# Minibinder mutations against a Piscirickettsia MqsA family antitoxin

The target was a type II toxin-antitoxin system MqsA family antitoxin from Piscirickettsia.

Target sequence: MTKKTQCPLCGEFEVLRQTKAVTHTFKGHKLEVMQPGEYCGACGESILSPADLKATAKEIEQWRSEISGRLTPQDVKRIRNGLKLNQKEAGAIFGGGPNAFSRYENGLARIPKAVEFLFKMLDQYPNETTVRAVSSVINLSCLAFQSKKIKQANR

Starting binder: MSKEVRDIFELLILYIKEVAESEEERREMLFQALKSLFKSFGLSKEEMFELLREQEGQFKPPSDEEFEKRFEKLIREQ

This is the structural model for those sequences.
């Protein structure tokens, strides 16, 4: 069923696909996640594919955001849903394009600080007057936001 | 003036600081934010001026003359 493969680091045929508890450290805090991946039984090295990393990305980003005082992936999804916007609509209004909010909500990219400020306001004051005020300011910044999108879309 | 209005303006200020590329753009966005609050919450001229004064540590404030001119334009466009 499972077949041991050769470790690219130590050369032993002890690599198996499994899920292990892995500890992450961030700003002096620790988080244990169940990380799927390939692991060498001889040297202890891990071999993680992009799919393996994606499997834990949301949990890790949720944790990092809580420690940093930033909106978590879950917060972003909750606020977007409260605005009755799908992910494509949110990307059109707040920038980043049709895939931006999927990435924020799955922990694959961090929401830009500018968009985070707007989301915090809309979360705290979720009424039509607030939405109108935000929309007016976003509309004026459209050209500036386009030219700056690379600087704001970091991880 | 309500806490809601102050909080919204403060958050719009933070947004403007993140996205504006020049002082001119920052100033235009500042007045658009004031215009939005005026229309959405029915602010008085004095309330708009007070919001600007509360943010003087964050922005170079517009002159009273610039504020007066922009306010008069806003009233005419209603």
């Amino acid at each position: 069923m499972t077949k041991k493969t050769q470790c690219p680091l130590c050369g032993e045929f002890e690599v198996l696909r499994q899920t292990k508890a892995v500890t992450h450290t961030f700003k002096g805090h620790k988080l244990e996640v169940m990380q799927p991946g390939e692991y060498c039984g001889a040297c202890g090295e891990s071999i993680l594919s992009p799919a393996d990393l994606k499997a834990t990305a949301k949990e890790i980003e949720q944790w990092r955001s809580e420690i940093s005082g930033r909106l978590t992936p879950q917060d972003v999804k909750r606020i977007r849903n409260g605005l009755k916007l799908n992910q494509k609509e949110a990307g059109a209004i707040f920038g980043g394009g049709p895939n931006a909010f999927s990435r924020y909500e799955n922990g694959l990219a961090r929401i830009p600080k500018a968009v985070e400020f707007l989301f915090k306001m809309l979360d705290q004051y979720p009424n039509e007057t607030t939405v109108r005020a935000v929309s007016s300011v976003i509309n004026l910044s459209c050209l500036a936001f386009q030219s700056k999108k690379i600087k704001q879309a970091n991880r | 003036m309500s806490k809601e209005v102050r909080d919204i303006f403060e958050l719009l200020i933070l947004y403007i600081k993140e996205v504006a590329e020049s002082e001119e753009e920052r100033r235009e966005m500042l007045f658009q934010a004031l215009k939005s609050l005026f229309k959405s919450f029915g602010l008085s001229k004095e309330e708009m001026f007070e919001l600007l004064r509360e943010q003087e540590g964050q922005f170079k404030p517009p002159s009273d003359e610039e504020f007066e001119k922009r306010f008069e334009k806003l009233i005419r466009e209603q």

All structures here were predicted, and every judgement of binding was computed from them rather than measured.

## Contacts around target Leu140 and Phe117

Trial 1, M29E+Q32T+S36L, was less likely to bind, by the model, than the starting design, which served as the reference. On the binder's helix 2, Met29 had rested against target Leu140 and Ser141, Gln32 against Ser136 and Leu140, and Ser36 against Ala133. (Throughout, residues numbered above 100 are the target's and the rest are the binder's.) The variant could not be placed reliably. A charge beside Leu140 may have been costly, but no mutation was isolated.

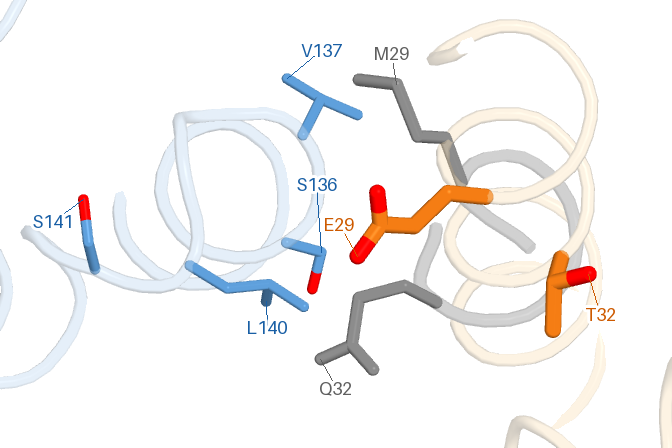
M29E and Q32T near Ser136, Val137, Leu140 and Ser141, with old side chains gray, new ones orange and target residues blue. The close-ups each come from a single predicted structure, whose polar contacts are dashed; some don't hold up in repeat predictions, and the text doesn't count them.

In trial 2, L12D+M29F lowered the modelled likelihood of binding. Leu12, on helix 1, had lain against target Met121 and Val137, and the new complex was too uncertain to interpret. Aspartate is expensive to bury among such nonpolar groups, and a rigid ring may also have fitted poorly in place of Met29.

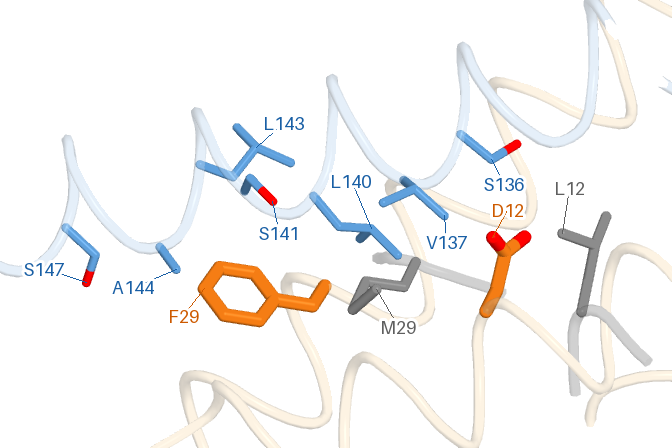
M29F and L12D with target Val137, Leu140 and Ser141.

With E18M+Q32Y, trial 3 was less likely to bind in the model. Glu18, late in helix 1, had touched target Ala114 and Phe117. Both replacements were more hydrophobic, yet no dependable arrangement emerged to show which was responsible.

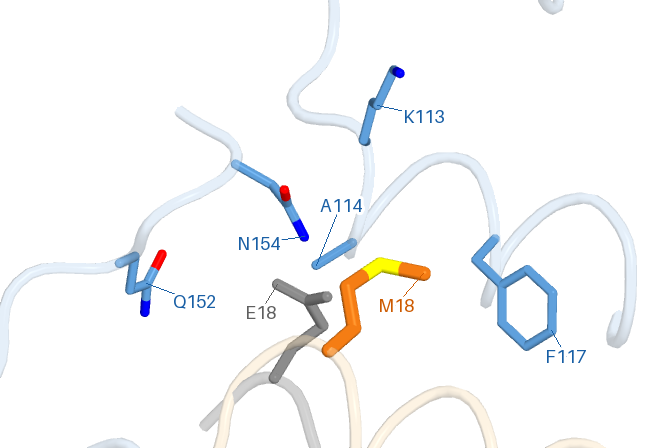
E18M beside target Lys113, Ala114 and Phe117.

Trial 4 introduced E21W+L37Y, and binding became less likely, by the model. Glu21, in a loop, had only grazed target Lys148, while Leu37 on helix 2 had no consistent partner on the target. The variant's position was unresolved, and these sparse contacts did not explain the result.

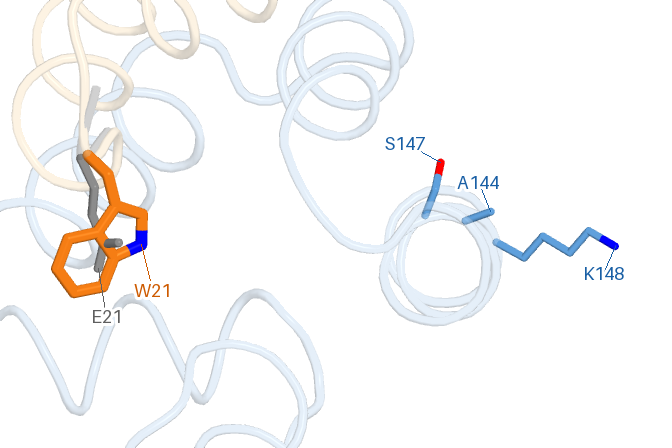
E21W near target Ala144, Ser147 and Lys148.

## The region of target Met121, Tyr125 and Thr129

The model rated trial 5, E4Y+S40K, far less likely to bind. Glu4, early in helix 1, had leaned on target Tyr125 and hydrogen-bonded to Asn127, and Ser40 on helix 2 had touched Thr129. The larger replacements may have crowded this region, although the prediction was too uncertain to confirm it.

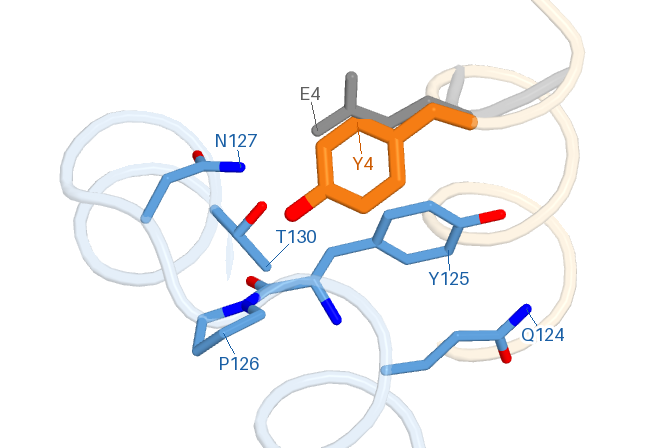
E4Y, laid onto the earlier design's pose, near target Tyr125 and Asn127.

Trial 6, E4K+Q32H+F41L, also came out far less likely to bind in the model. It reversed the charge next to target Tyr125, shortened the side chain facing Ser136 and Leu140, and removed the Phe41 ring from Thr129. Without a credible complex, these effects could not be separated.

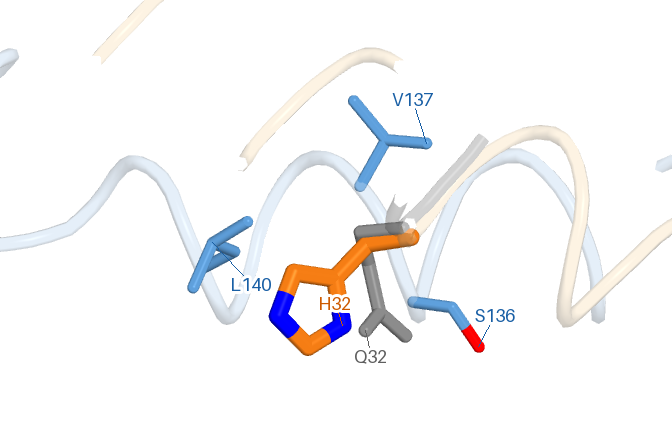
Q32H, laid onto the earlier design's pose, with target Ser136, Val137 and Leu140.

For I8V+Q32V+L37S in trial 7, the model judged binding less likely. Ile8 on helix 1 had nestled among target Met121, Tyr125 and Thr130. All three side chains became smaller, which may have weakened packing at the interface or within the binder, but the variant had no well-defined placement.

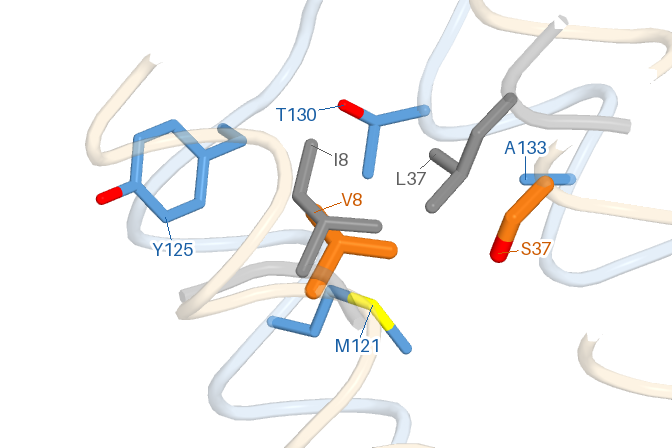
I8V and L37S near target Met121, Tyr125, Thr130 and Ala133.

Trial 8, E4M+F41Q, was more likely to bind, by the model, and became the reference. Met4 stayed against target Tyr125 without the hydrogen bond to Asn127. Gln41 kept the contact with Thr129 and added a hydrogen bond, a natural pairing of amide and hydroxyl. Leu12 gained Ala133 and Met29 gained Val137, while Ile8 lost Tyr125. Either mutation could have driven the gain.

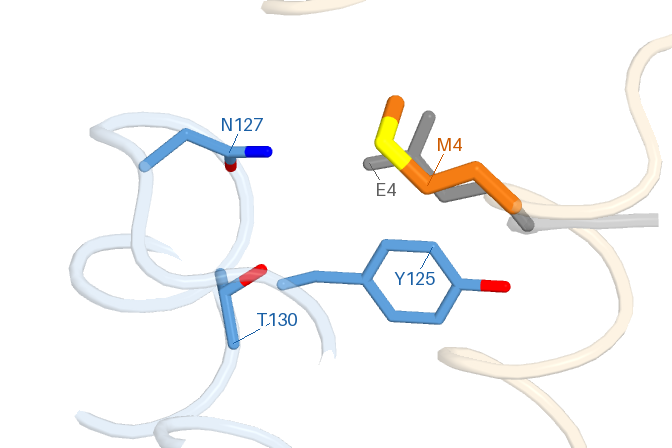
E4M beside target Tyr125, Asn127 and Thr130.

D7R+S40A made trial 9 far less likely to bind, according to the model. Asp7 on helix 1 had hydrogen-bonded to target Tyr125, whereas Arg7 merely lay against it. Ala40 still touched Thr129, and Ile8 regained Tyr125. The lost bond was a plausible cause, since a carboxylate readily accepts a hydrogen bond from a tyrosine hydroxyl and an arginine side chain cannot.

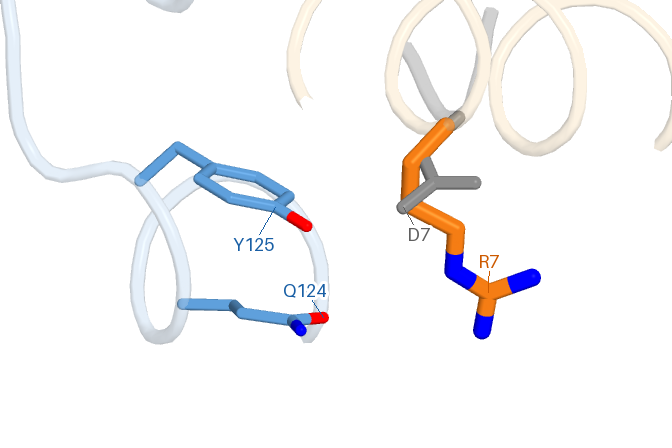
D7R with target Gln124 and Tyr125.

In trial 10, K3Q+F71Y raised the modelled likelihood of binding, and both mutations were carried into the reference. Gln3, like Lys3, only brushed target Tyr125, and position 71 on helix 4 made no lasting target contact with either ring. The contacts offered no explanation.

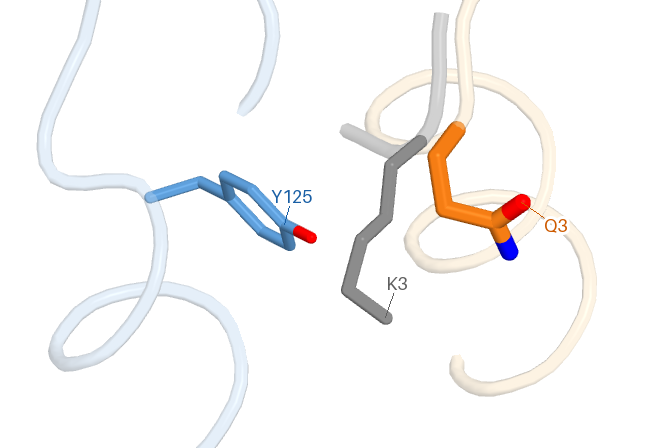
K3Q near target Tyr125.

Trial 11 combined I8V+Q32K+Q41F and was far less likely to bind, by the model. Val8 kept target Met121 but did not reach Tyr125 or Thr130, both touched by Ile8 in the current reference. Lys32 left Leu140 and only skimmed Ser136, and Met29 lost Val137 and Leu140. Phe41 met Thr129 without a hydrogen bond. The loss of packing along helix 2 may have mattered most.

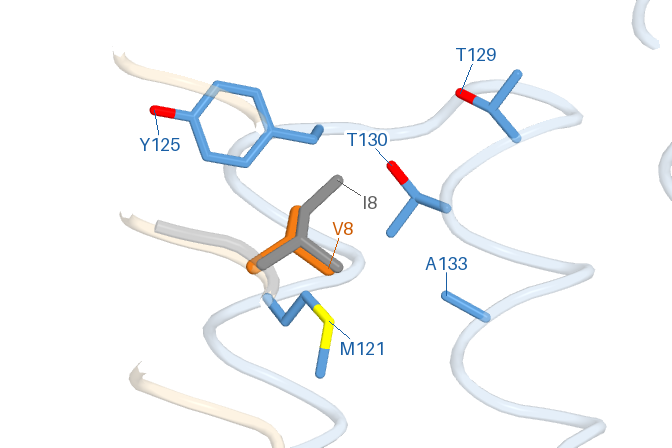
I8V among target Met121, Tyr125 and Thr130.

Trial 12, M4K+L11A+Q41F, was more likely to bind in the model and replaced the reference. Lys4 retained target Tyr125 but not Thr129, Ala11 on helix 1 still touched Met121, and Phe41 again gave up the hydrogen bond to Thr129. Leu12 moved from Met121 and Ala133 to Val134, Tyr15 gained Ile138, Ile16 gained Val137, and Ser40 slipped from Thr129. The smaller Ala11 may have let helix 1 settle differently on these nonpolar residues, although it was not tested alone. Lys4 and Phe41 were evidently acceptable here despite appearing in trials 6 and 11, respectively.

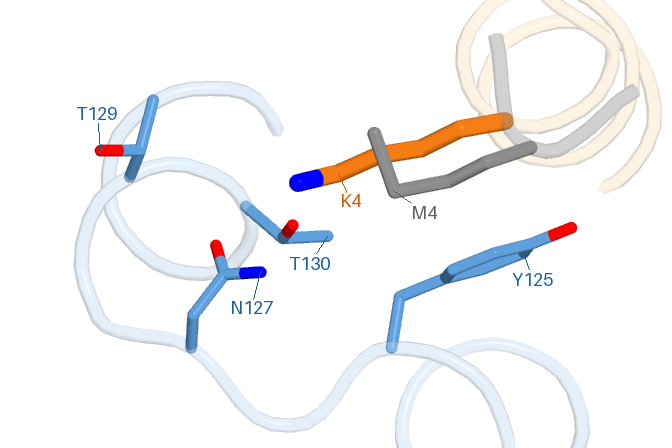
M4K near target Tyr125, Asn127 and Thr129.

## Contacts from target Lys148 to Ala133 and along helix 1

E25Q+L37M+S40A left trial 13 about as likely to bind as the reference, by the model, and was not adopted. Glu25 on helix 2 had formed a salt bridge with target Lys148, whereas neutral Gln25 only grazed Ser141 and Ala144. Met37 lost a faint contact with Ala133, Ala40 remained marginal, and Ser36 lost its hydrogen bond to the Ala133 backbone. The salt bridge may have contributed little, as is common where water competes for the charges.

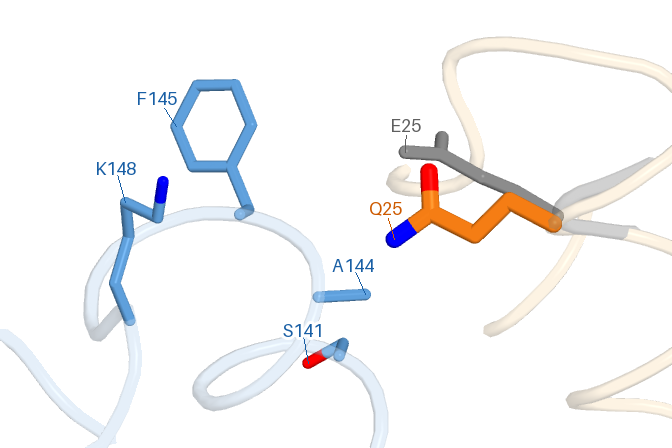
E25Q near target Ser141, Ala144 and Lys148.

In trial 14, E18W+E25S+Q32N was far less likely to bind, by the model. Glu18 had lain along target Lys113, Ala114 and Phe117, Glu25 had paired with Lys148, and Gln32 had hydrogen-bonded to Ser136 while touching Val137 and Leu140. No trustworthy complex was obtained. Asparagine may have been too short for that dual role, or tryptophan too bulky.

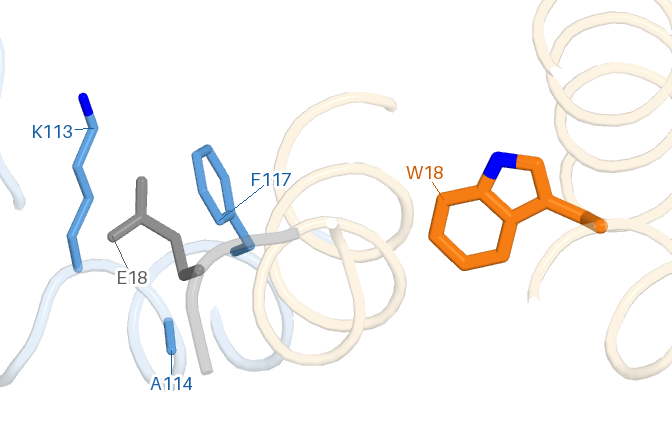
E18W, laid onto the earlier design's pose, with target Lys113, Ala114 and Phe117.

Trial 15, S40A+I75V, left the modelled likelihood of binding essentially unchanged. Ala40, like serine, made only glancing contact with target Thr129 and Ala133, and position 75 on helix 4 had no regular target partner. Ser36 lost its hydrogen bond to Ser136. This tolerance of S40A pointed to D7R as the problem in trial 9, albeit on a different reference.

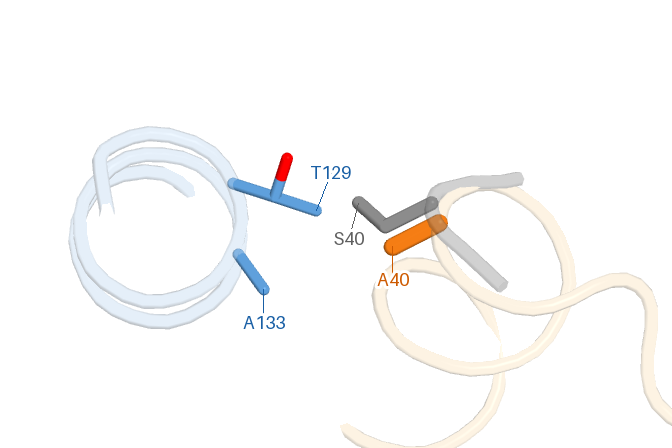
S40A near target Thr129 and Ala133.

The model found trial 16, I8V+E25Q, neither more nor less likely to bind. Val8 kept target Met121 but lost Thr130, and Gln25 again forfeited the salt bridge to Lys148. Valine therefore seemed adequate here, suggesting that the accompanying mutations weighed more in trials 7 and 11.

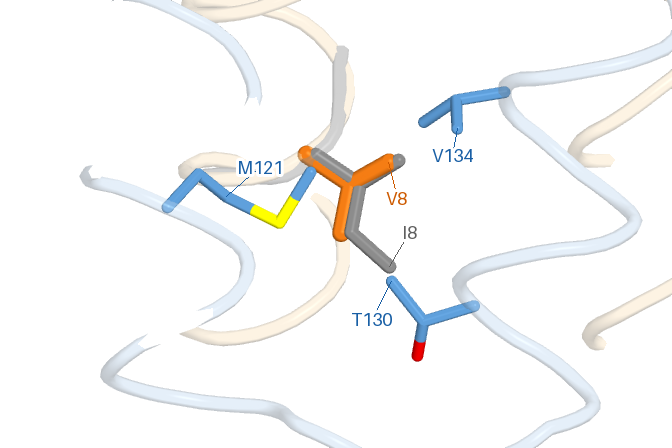
I8V with target Met121, Thr130 and Val134.

With E25Q+E28R in trial 17, binding was about equally likely in the model. Gln25 traded target Lys148 for faint contacts with Leu140 and Ser141. On helix 2, Glu28 had skimmed Leu140, and Arg28 skimmed Leu140 and Leu143, while Tyr15 lost Val137. Such peripheral positions appeared fairly indifferent to charge.

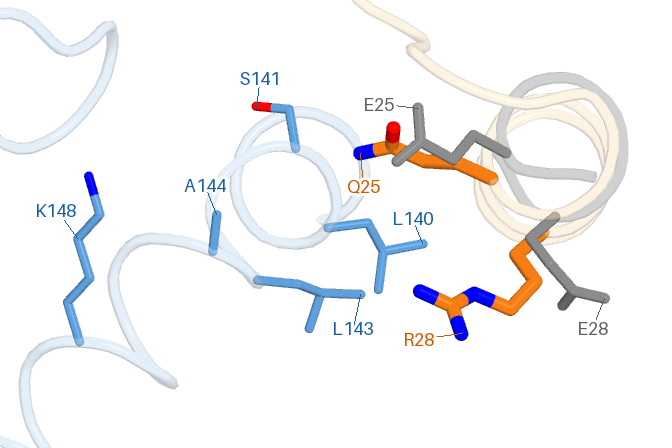
E25Q and E28R near target Leu140, Ser141, Leu143 and Lys148.

Trial 18, D7P+A11E, was far less likely to bind, by the model. Asp7 had been hydrogen-bonded to target Tyr125 and Ala11 had faced Met121, but the variant could not be positioned with confidence. Proline cannot make that bond and tends to disrupt helices, while glutamate would press a charge against methionine. Either might have sufficed.

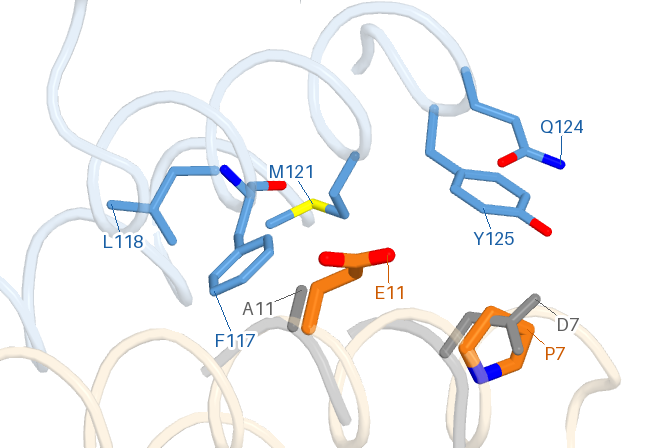
A11E and D7P near target Phe117, Met121 and Tyr125.

For trial 19, E18I+S40T, the modelled likelihood of binding stayed about level, so the reference stood. Ile18 touched target Lys113, Ala114 and Phe117 just as glutamate had, and Thr40 stayed at the fringe of Thr129 and Ala133. Position 18 apparently contributed through packing more than charge.

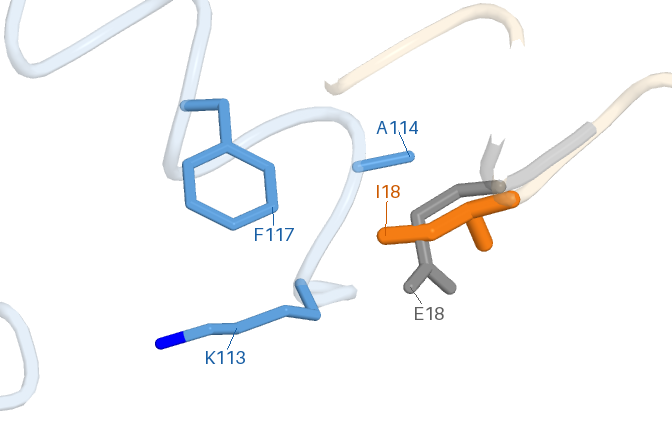
E18I beside target Lys113, Ala114 and Phe117.

## The interface as a whole

The best design came from trial 12 and differed from the start by K3Q+E4K+L11A+F71Y, with Phe41 restored. By the model, it was far more likely to bind than the starting design, and its interface was predicted with confidence.

Final binder: MSQKVRDIFEALILYIKEVAESEEERREMLFQALKSLFKSFGLSKEEMFELLREQEGQFKPPSDEEFEKRYEKLIREQ

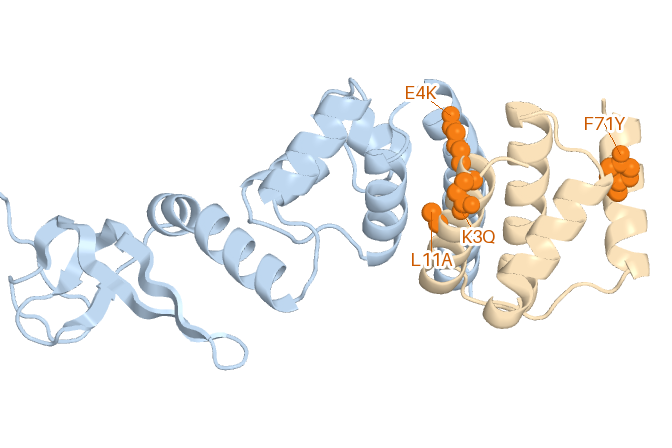
The final complex, with the target pale blue, the binder pale orange and side chains that differ from the start as orange spheres.

The predictions favored a largely nonpolar face on the binder's helix 1. This comprised isoleucine or valine at position 8 and a small Ala11 against target Met121, Leu12 and Ile16 against Val137, Leu14 against Phe117, and Tyr15 among Ala114, Leu118, Val137 and Ile138. Positions 14 to 16 were never mutated, so their role rested on contacts alone. Beside target Tyr125, the model favored Asp7 as a hydrogen-bond acceptor and accepted flexible methionine or lysine at position 4.

On helix 2, the predictions favored keeping Met29 against target Ser141 and Gln32, whose amide bonded to Ser136 while its carbon chain met Val137 and Leu140. Every variant that changed either residue fared worse, though always alongside other mutations. Ser36 supplied hydrogen bonds to Ala133 and Ser136, and either phenylalanine or glutamine at position 41 could meet Thr129. Position 18 accepted glutamate or isoleucine, position 40 accepted small residues, and the Glu25 salt bridge to Lys148 appeared dispensable.

The model disfavored combinations that put acidic residues at binder positions 11, 12 or 29, arginine or proline at 7, or large aromatic rings at 4, 18 or 21.